Substitutions in a minibinder against a bacterial DUF3052 domain-containing protein

The starting design was a 63-residue helical minibinder that laid its second and third helices against the strands and neighbouring loops of a bacterial DUF3052 domain-containing protein. All structures and binding outcomes described here were computed, not measured.

Target sequence: MASGYSNTPLVQKLGIREGFIIAIVDAPRDNPAALGRLPKGVAVLERLEGPLDLIHFFSREKRSLEVAVPRLKWALETDGLLGVSWPKRSSKIESDLDGNVVREIGLKQDLVDVKVCVVDETWSALKFVFRFHSASHYLPGPSDG

Starting binder sequence: MSEKEIFERFREFLEKEGVDIYLDLYEDIAKGGGDESLMFMLIEEFREDMPEYYERFLEFLKQ

Computed backbone of the complex, before any changes:
Amino acid sequence: MASGYSNTPLVQKLGIREGFIIAIVDAPRDNPAALGRLPKGVAVLERLEGPLDLIHFFSREKRSLEVAVPRLKWALETDGLLGVSWPKRSSKIESDLDGNVVREIGLKQDLVDVKVCVVDETWSALKFVFRFHSASHYLPGPSDG
Amino acid sequence: MSEKEIFERFREFLEKEGVDIYLDLYEDIAKGGGDESLMFMLIEEFREDMPEYYERFLEFLKQ
């Protein structure tokens, strides 16, 4: 049983720090129990009202995730973090997502996966950053003026 | 020891110790082709999340 072990809180795994403005999207319940206790000053929004430091997005369907990612990216700070959760195989929740599919979707949309997380008994997660953040994000030249 | 051998030993360890949460995620990644980057990230997550179990895993690898 995992509960008797030293276990890093999900909030720490995702990199949520004091004062972060975050959103939790499509979580299986209105209360995001999976995150647990939040650092001081963290604001949790139900809506994608950017710019956000972190978004944690839950998905069961490949198409839904593919459609959502551009909007999620638009709502994030340039150094923002995106956590994407999908149902564990053992959860019996119907899903066409797995860790490889989620990773592939992120990579195709200019995100880079930096961490795999166990969320809880039902959900797994991948944490993404912007590919542009790791190298530098594009800025228009003077000719865009 | 090769990376594939490490991953297989990790699976064996998770089964032996009954760490079902991590075993389930291992199987998820493995069925999708077992991308090495994802597998190493999983092991790293295990190390951070369950450091005492990770130490036991290291001992298990010596066997």

At the centre, binder I21, Y22, L25 and M41 covered a hydrophobic stretch built around target V116 and V118, and binder L38 lay against target N100, R103 and L126. Acidic binder residues ringed this core. D24 hydrogen-bonded to target S90, D28 to target W86 and the G99 backbone, and D35 paired with target R103. Along helix 3, E45 formed salt bridges with target K13 and K115, and D49 with K13. This design was the first reference. Each variant was made from the current reference and replaced it only if predicted to be better.

The complex formed with the binder bearing E45Q was predicted to be looser than with the reference. The variant could not be placed on the target with confidence, so its contacts were unknown. Glutamine keeps the length of glutamate but lacks its charge, which suggested that the salt bridges to target K13 and K115 mattered.

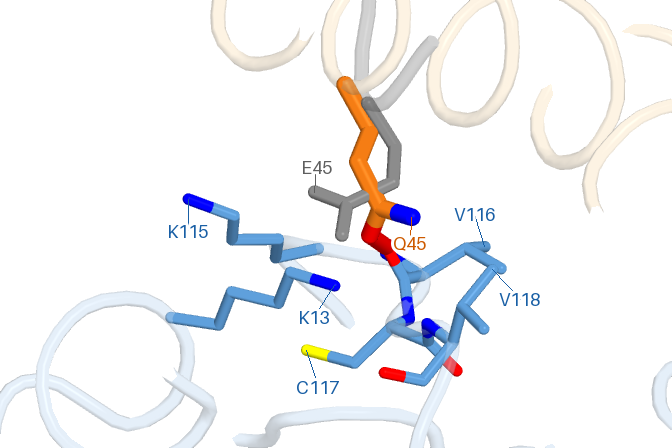
Binder substitution E45Q, with the old side chain in gray, the new one in orange, and target residues including K13, K115 and V116 in blue. Here and below, any dashes link polar atoms that lie close in one sampled model; the text goes by what most predictions agree on, which may be fewer bonds.

For M41L, the modelled interface was better than that of the reference. Leucine touched the same target strand residues as methionine, D113 through V116. Elsewhere, binder L38 gained contact with target G99, and binder D49 lost a hydrogen bond to the target T8 backbone. These contacts did not explain the gain, though the less flexible leucine may cost less to hold in place. M41L was carried forward.

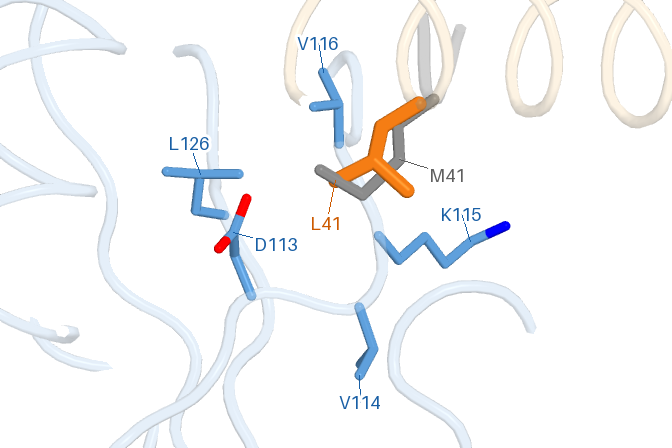
Binder substitution M41L beside target D113, V114, K115, V116 and L126.

Introducing K31R, G32S, L38G and E45S together decreased the predicted affinity. Binder R31 added a salt bridge to target D98, and S32 rested against target N100. However, G38 gave up the leucine's packing against target G99, N100, R103 and L126, while S45 traded both lysine salt bridges for a hydrogen bond to the target V116 backbone. These losses probably outweighed the gains, although their shares could not be separated.

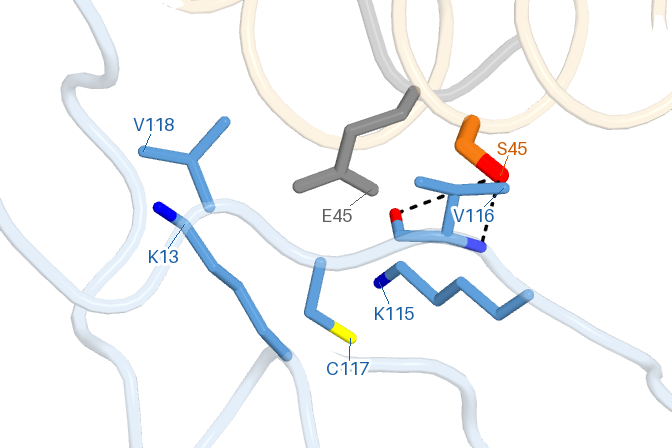
Binder substitution E45S with target K13, K115 and V116.

For D35T, S37Y, L41I and E45Q, predicted binding was far lower, and no reliable pose emerged. The variant removed the charges that paired binder D35 with target R103 and binder E45 with target K13 and K115. E45Q had already been unfavourable alone, but the bulky tyrosine or the beta-branched isoleucine in helix 3 may have added to the cost.

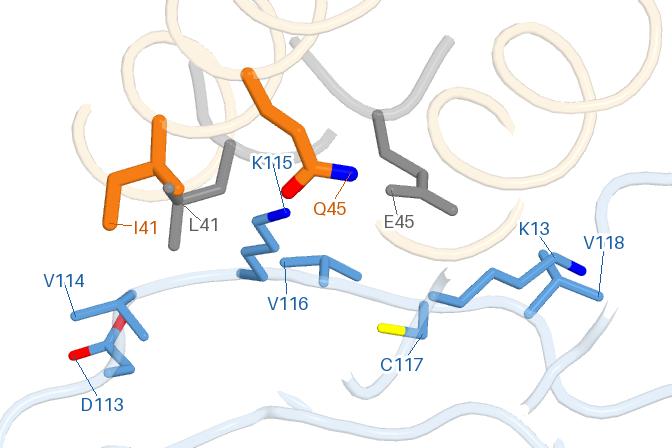
Binder substitutions L41I and E45Q with target K13 and residues D113 to V118.

With L42K, the complex was expected to be far looser than with the reference. Binder L42 had only grazed target V116, and the lysine variant had no dependable placement. So light a contact hardly accounted for the result. Possibly a positive charge was poorly tolerated beside a hydrophobic patch flanked by target lysines, or the leucine supported the binder's own fold.

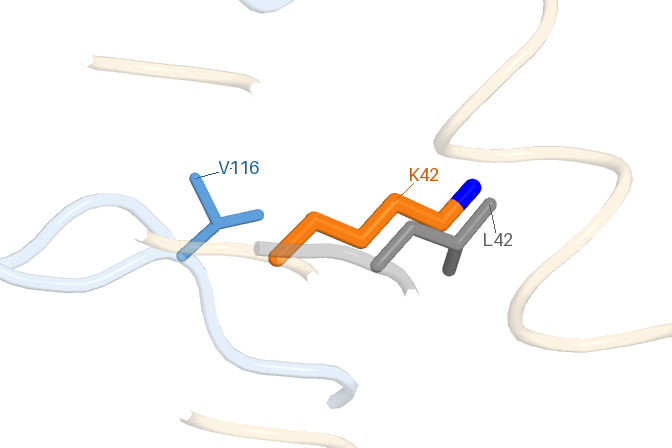
Binder substitution L42K next to target V116.

The computed interface for D28L was far worse than that of the reference, and the pose was uncertain. Binder D28 had touched target D98 and hydrogen-bonded to target W86 and the G99 backbone. Leucine has a similar branched shape but a side chain that cannot accept hydrogen bonds, so it may have left those polar groups without a partner.

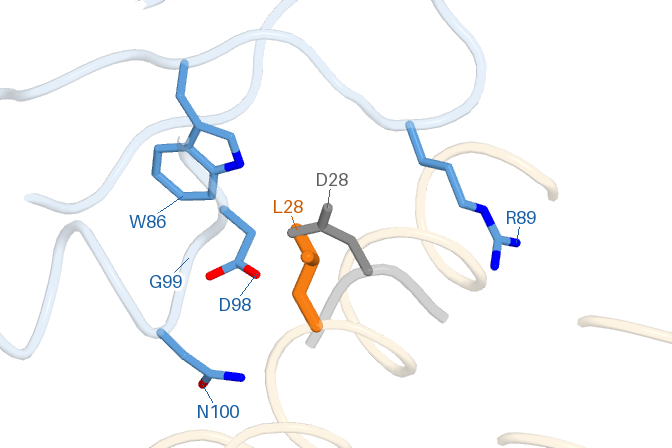
Binder substitution D28L among target W86, R89, D98, G99 and N100.

Introducing I21L, D28Y, L41W and D49Y greatly decreased the predicted affinity and left no trustworthy structure. Two binder aspartates were replaced: D28, and D49, which had engaged target S6, N7 and K13. Three large aromatic rings may also have crowded the interface. No single substitution could be blamed.

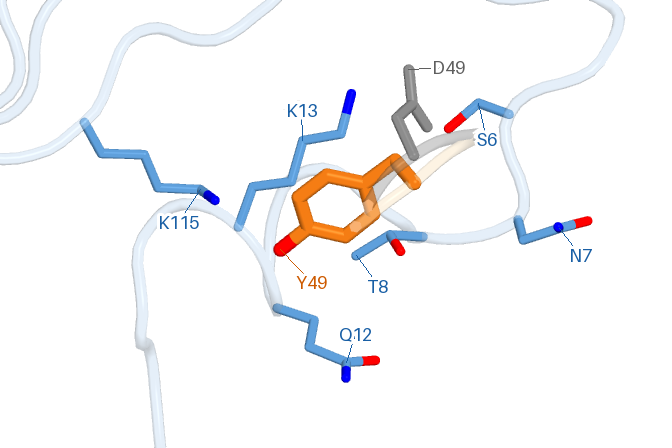
Binder substitution D49Y, with the variant laid onto the reference pose, near target S6, N7, T8 and K13.

For E48Y, predicted binding was about steady. Binder E48 had formed a salt bridge with target K115, whereas the tyrosine lay against target T8 and hydrogen-bonded to target Q12. Binder D49 regained its bond to the target T8 backbone, and E45 lost its salt bridge to target K13. The exchanges appeared to cancel, and the reference kept E48.

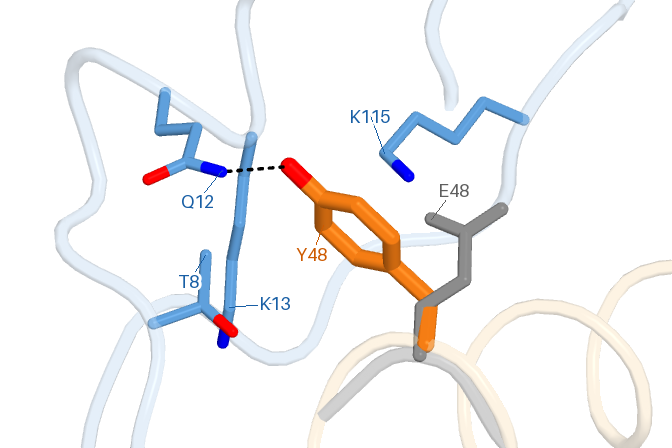
Binder substitution E48Y with target T8, Q12, K13 and K115.

The complex bearing L41P, E45I, E48T and M50F was predicted to be far looser, and its geometry was unresolved. Both binder glutamates that had paired with target K115 were gone, and proline, lacking a backbone amide hydrogen, probably disturbed helix 3 where it crossed the target strand. Any effect of phenylalanine at binder position 50, beside target Y5, could not be distinguished.

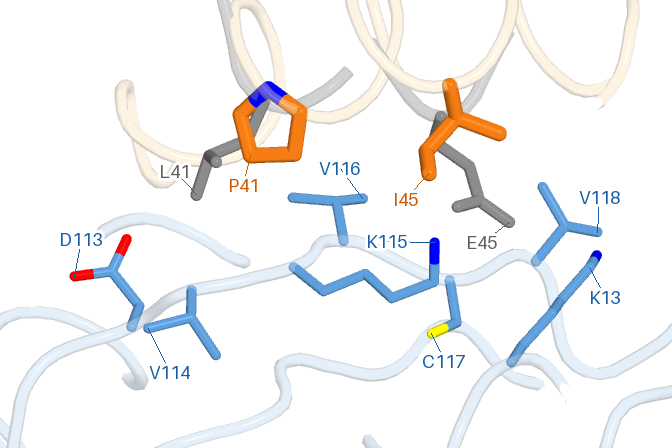
Binder substitutions E45I and L41P, with the variant laid onto the reference pose, near target K13 and D113 to V118.

For V19L, D20K, I21L and D35N, the modelled interface was better than that of the reference. Binder I21 had contacted only target V118, while L21 also reached target Y5, D120 and E121. Binder positions 19 and 20 had made no lasting contact, but now K20 leaned on target Y5 and L19 brushed it. N35 still touched target R103 without the salt bridge. Elsewhere, binder D28 gained a salt bridge to target R89, and D49 gained hydrogen bonds to the target backbone at N7 and T8. Broader packing around target Y5 was a plausible cause, but the credit belonged to the group, and all four were carried forward.

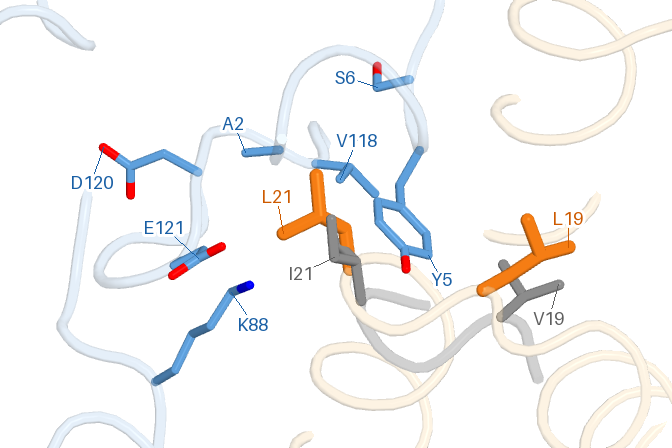
Binder substitutions I21L and V19L with target Y5, V118, D120 and E121.

Introducing L41M, a return to the starting residue, decreased the predicted affinity. Methionine touched target K115 in addition to the D113, V114 and V116 that leucine now covered, so touching more residues was no guarantee of a better design. Leucine had been favoured in two backgrounds, perhaps for its shape and lower flexibility, and it stayed.

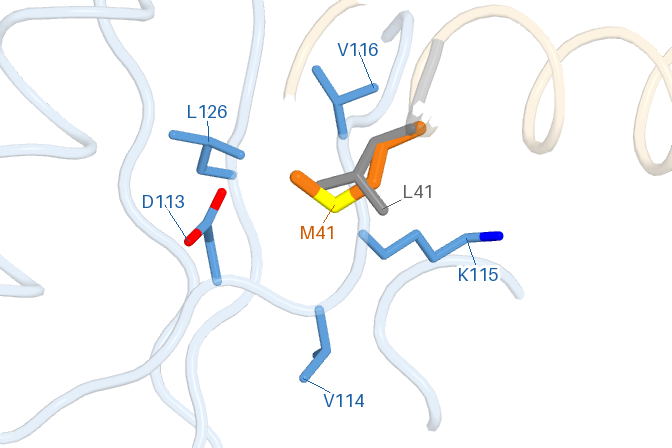
Binder substitution L41M against target D113 to V116 and L126.

For L19A, K20D, L21P and N35D, predicted binding was lower. Binder D35 recovered its salt bridge to target R103 and A19 touched target Y5, but D20 lost contact and P21 only skimmed target V118. Binder D28 also lost its contacts with target R89 and D98, and D49 a hydrogen bond to target S6. The restored charge pair apparently could not make up for these losses.

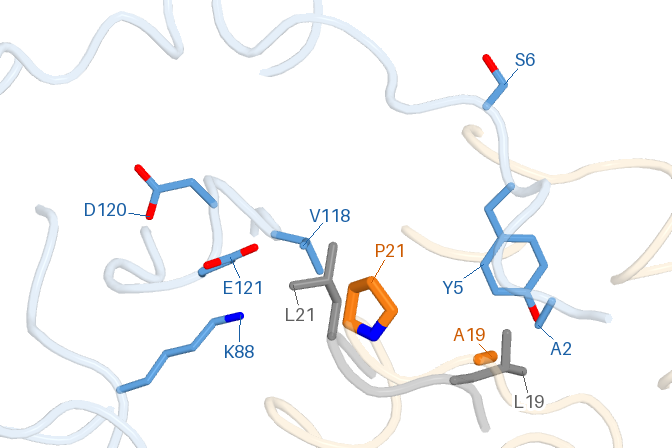
Binder substitutions L21P and L19A with target Y5, V118, D120 and E121.

With L19E, the complex was expected to be looser than with the reference. The glutamate lay against target G4, whereas leucine had lightly touched target Y5. Binder L21 lost contact with target D120, and D28 lost its salt bridge to target R89. Since L19 made so little contact itself, it may have helped indirectly by positioning the start of helix 2.

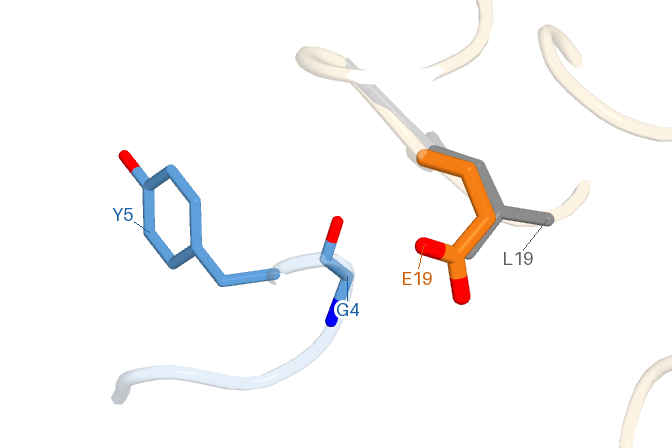
Binder substitution L19E beside target G4 and Y5.

The computed interface for L38M was worse than that of the reference. Both side chains met target G99, N100, R103 and L126, so the local contacts offered no explanation. Farther away, binder D28 lost its salt bridge to target R89 and E45 its packing against target V116, hinting that methionine seated the binder differently.

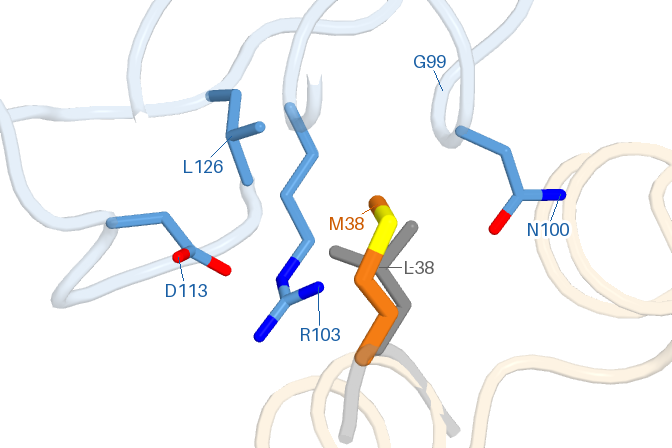
Binder substitution L38M among target G99, N100, R103 and L126.

Introducing G18A, L25V, S37K and D49A sharply decreased the predicted affinity. Binder A49 lost the aspartate's hydrogen bonds to target S6, N7 and T8 and its salt bridge to target K13. The shorter V25 scarcely reached target V116 and V118, and A18 made no lasting contact. Binder K37 gained a salt bridge to target D113 but sat near the like-charged target R103. The lost polar network and thinner central packing were likely contributors, though neither was isolated.

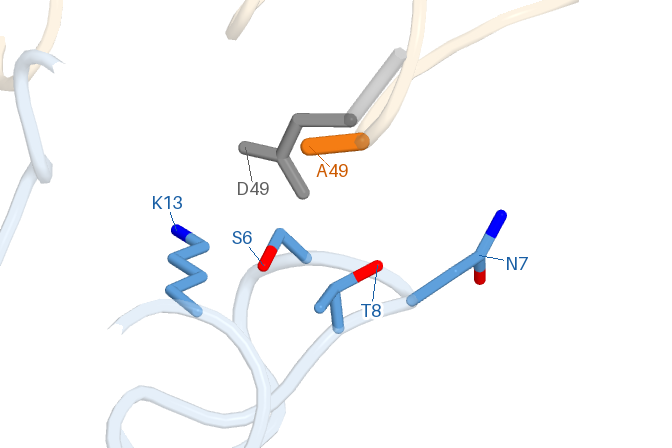
Binder substitution D49A with target S6, N7, T8 and K13.

For L25W, predicted binding was higher. The tryptophan kept leucine's contacts with target V116 and V118, extended to target W86, G99 and S124, and hydrogen-bonded to the target C117 backbone. Binder E45 gained a hydrogen bond to the target V118 backbone, while D28 lost its bond to target W86. The indole appeared to fill space that leucine had left open while supplying a hydrogen-bond donor. L25W was carried forward.

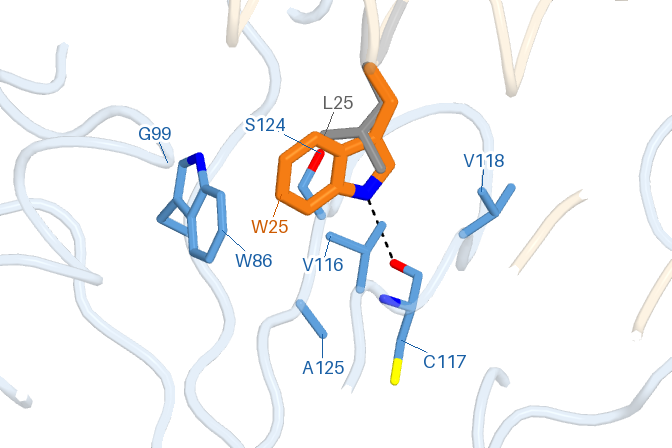
Binder substitution L25W among target W86, G99, V116, C117, V118 and S124.

The best design overall therefore carried V19L, D20K, I21L, L25W, D35N and M41L. It was predicted to bind far better than the starting design, and its interface was modelled with confidence.

Final binder sequence: MSEKEIFERFREFLEKEGLKLYLDWYEDIAKGGGNESLMFLLIEEFREDMPEYYERFLEFLKQ

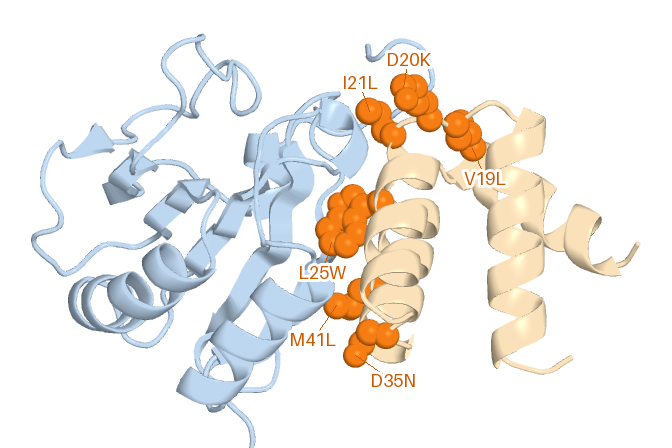
The whole final complex, with the target in pale blue, the binder in pale orange, and side chains that differ from the start as orange spheres.

The predictions favoured a binder with a well-filled hydrophobic centre over the target surface from V114 to V118. That meant tryptophan at binder position 25 and leucine rather than methionine at 38 and 41, each supported by a single substitution. Near target Y5 they favoured binder L19, K20 and L21, although these arrived together with N35, and only position 19 was tested alone.

Around that centre, the predictions favoured acidic binder residues: E45 for target K13 and K115, D28 for the target G99 backbone and, on evidence from combined substitutions only, D49 for target K13 and the S6 to T8 loop. Binder position 48 accepted either glutamate or tyrosine. The changes to avoid were a neutral residue at 45, leucine at 28, lysine at 42 and glutamate at 19, and, less certainly, smaller side chains at 25 and 38 or proline in the helices that face the target.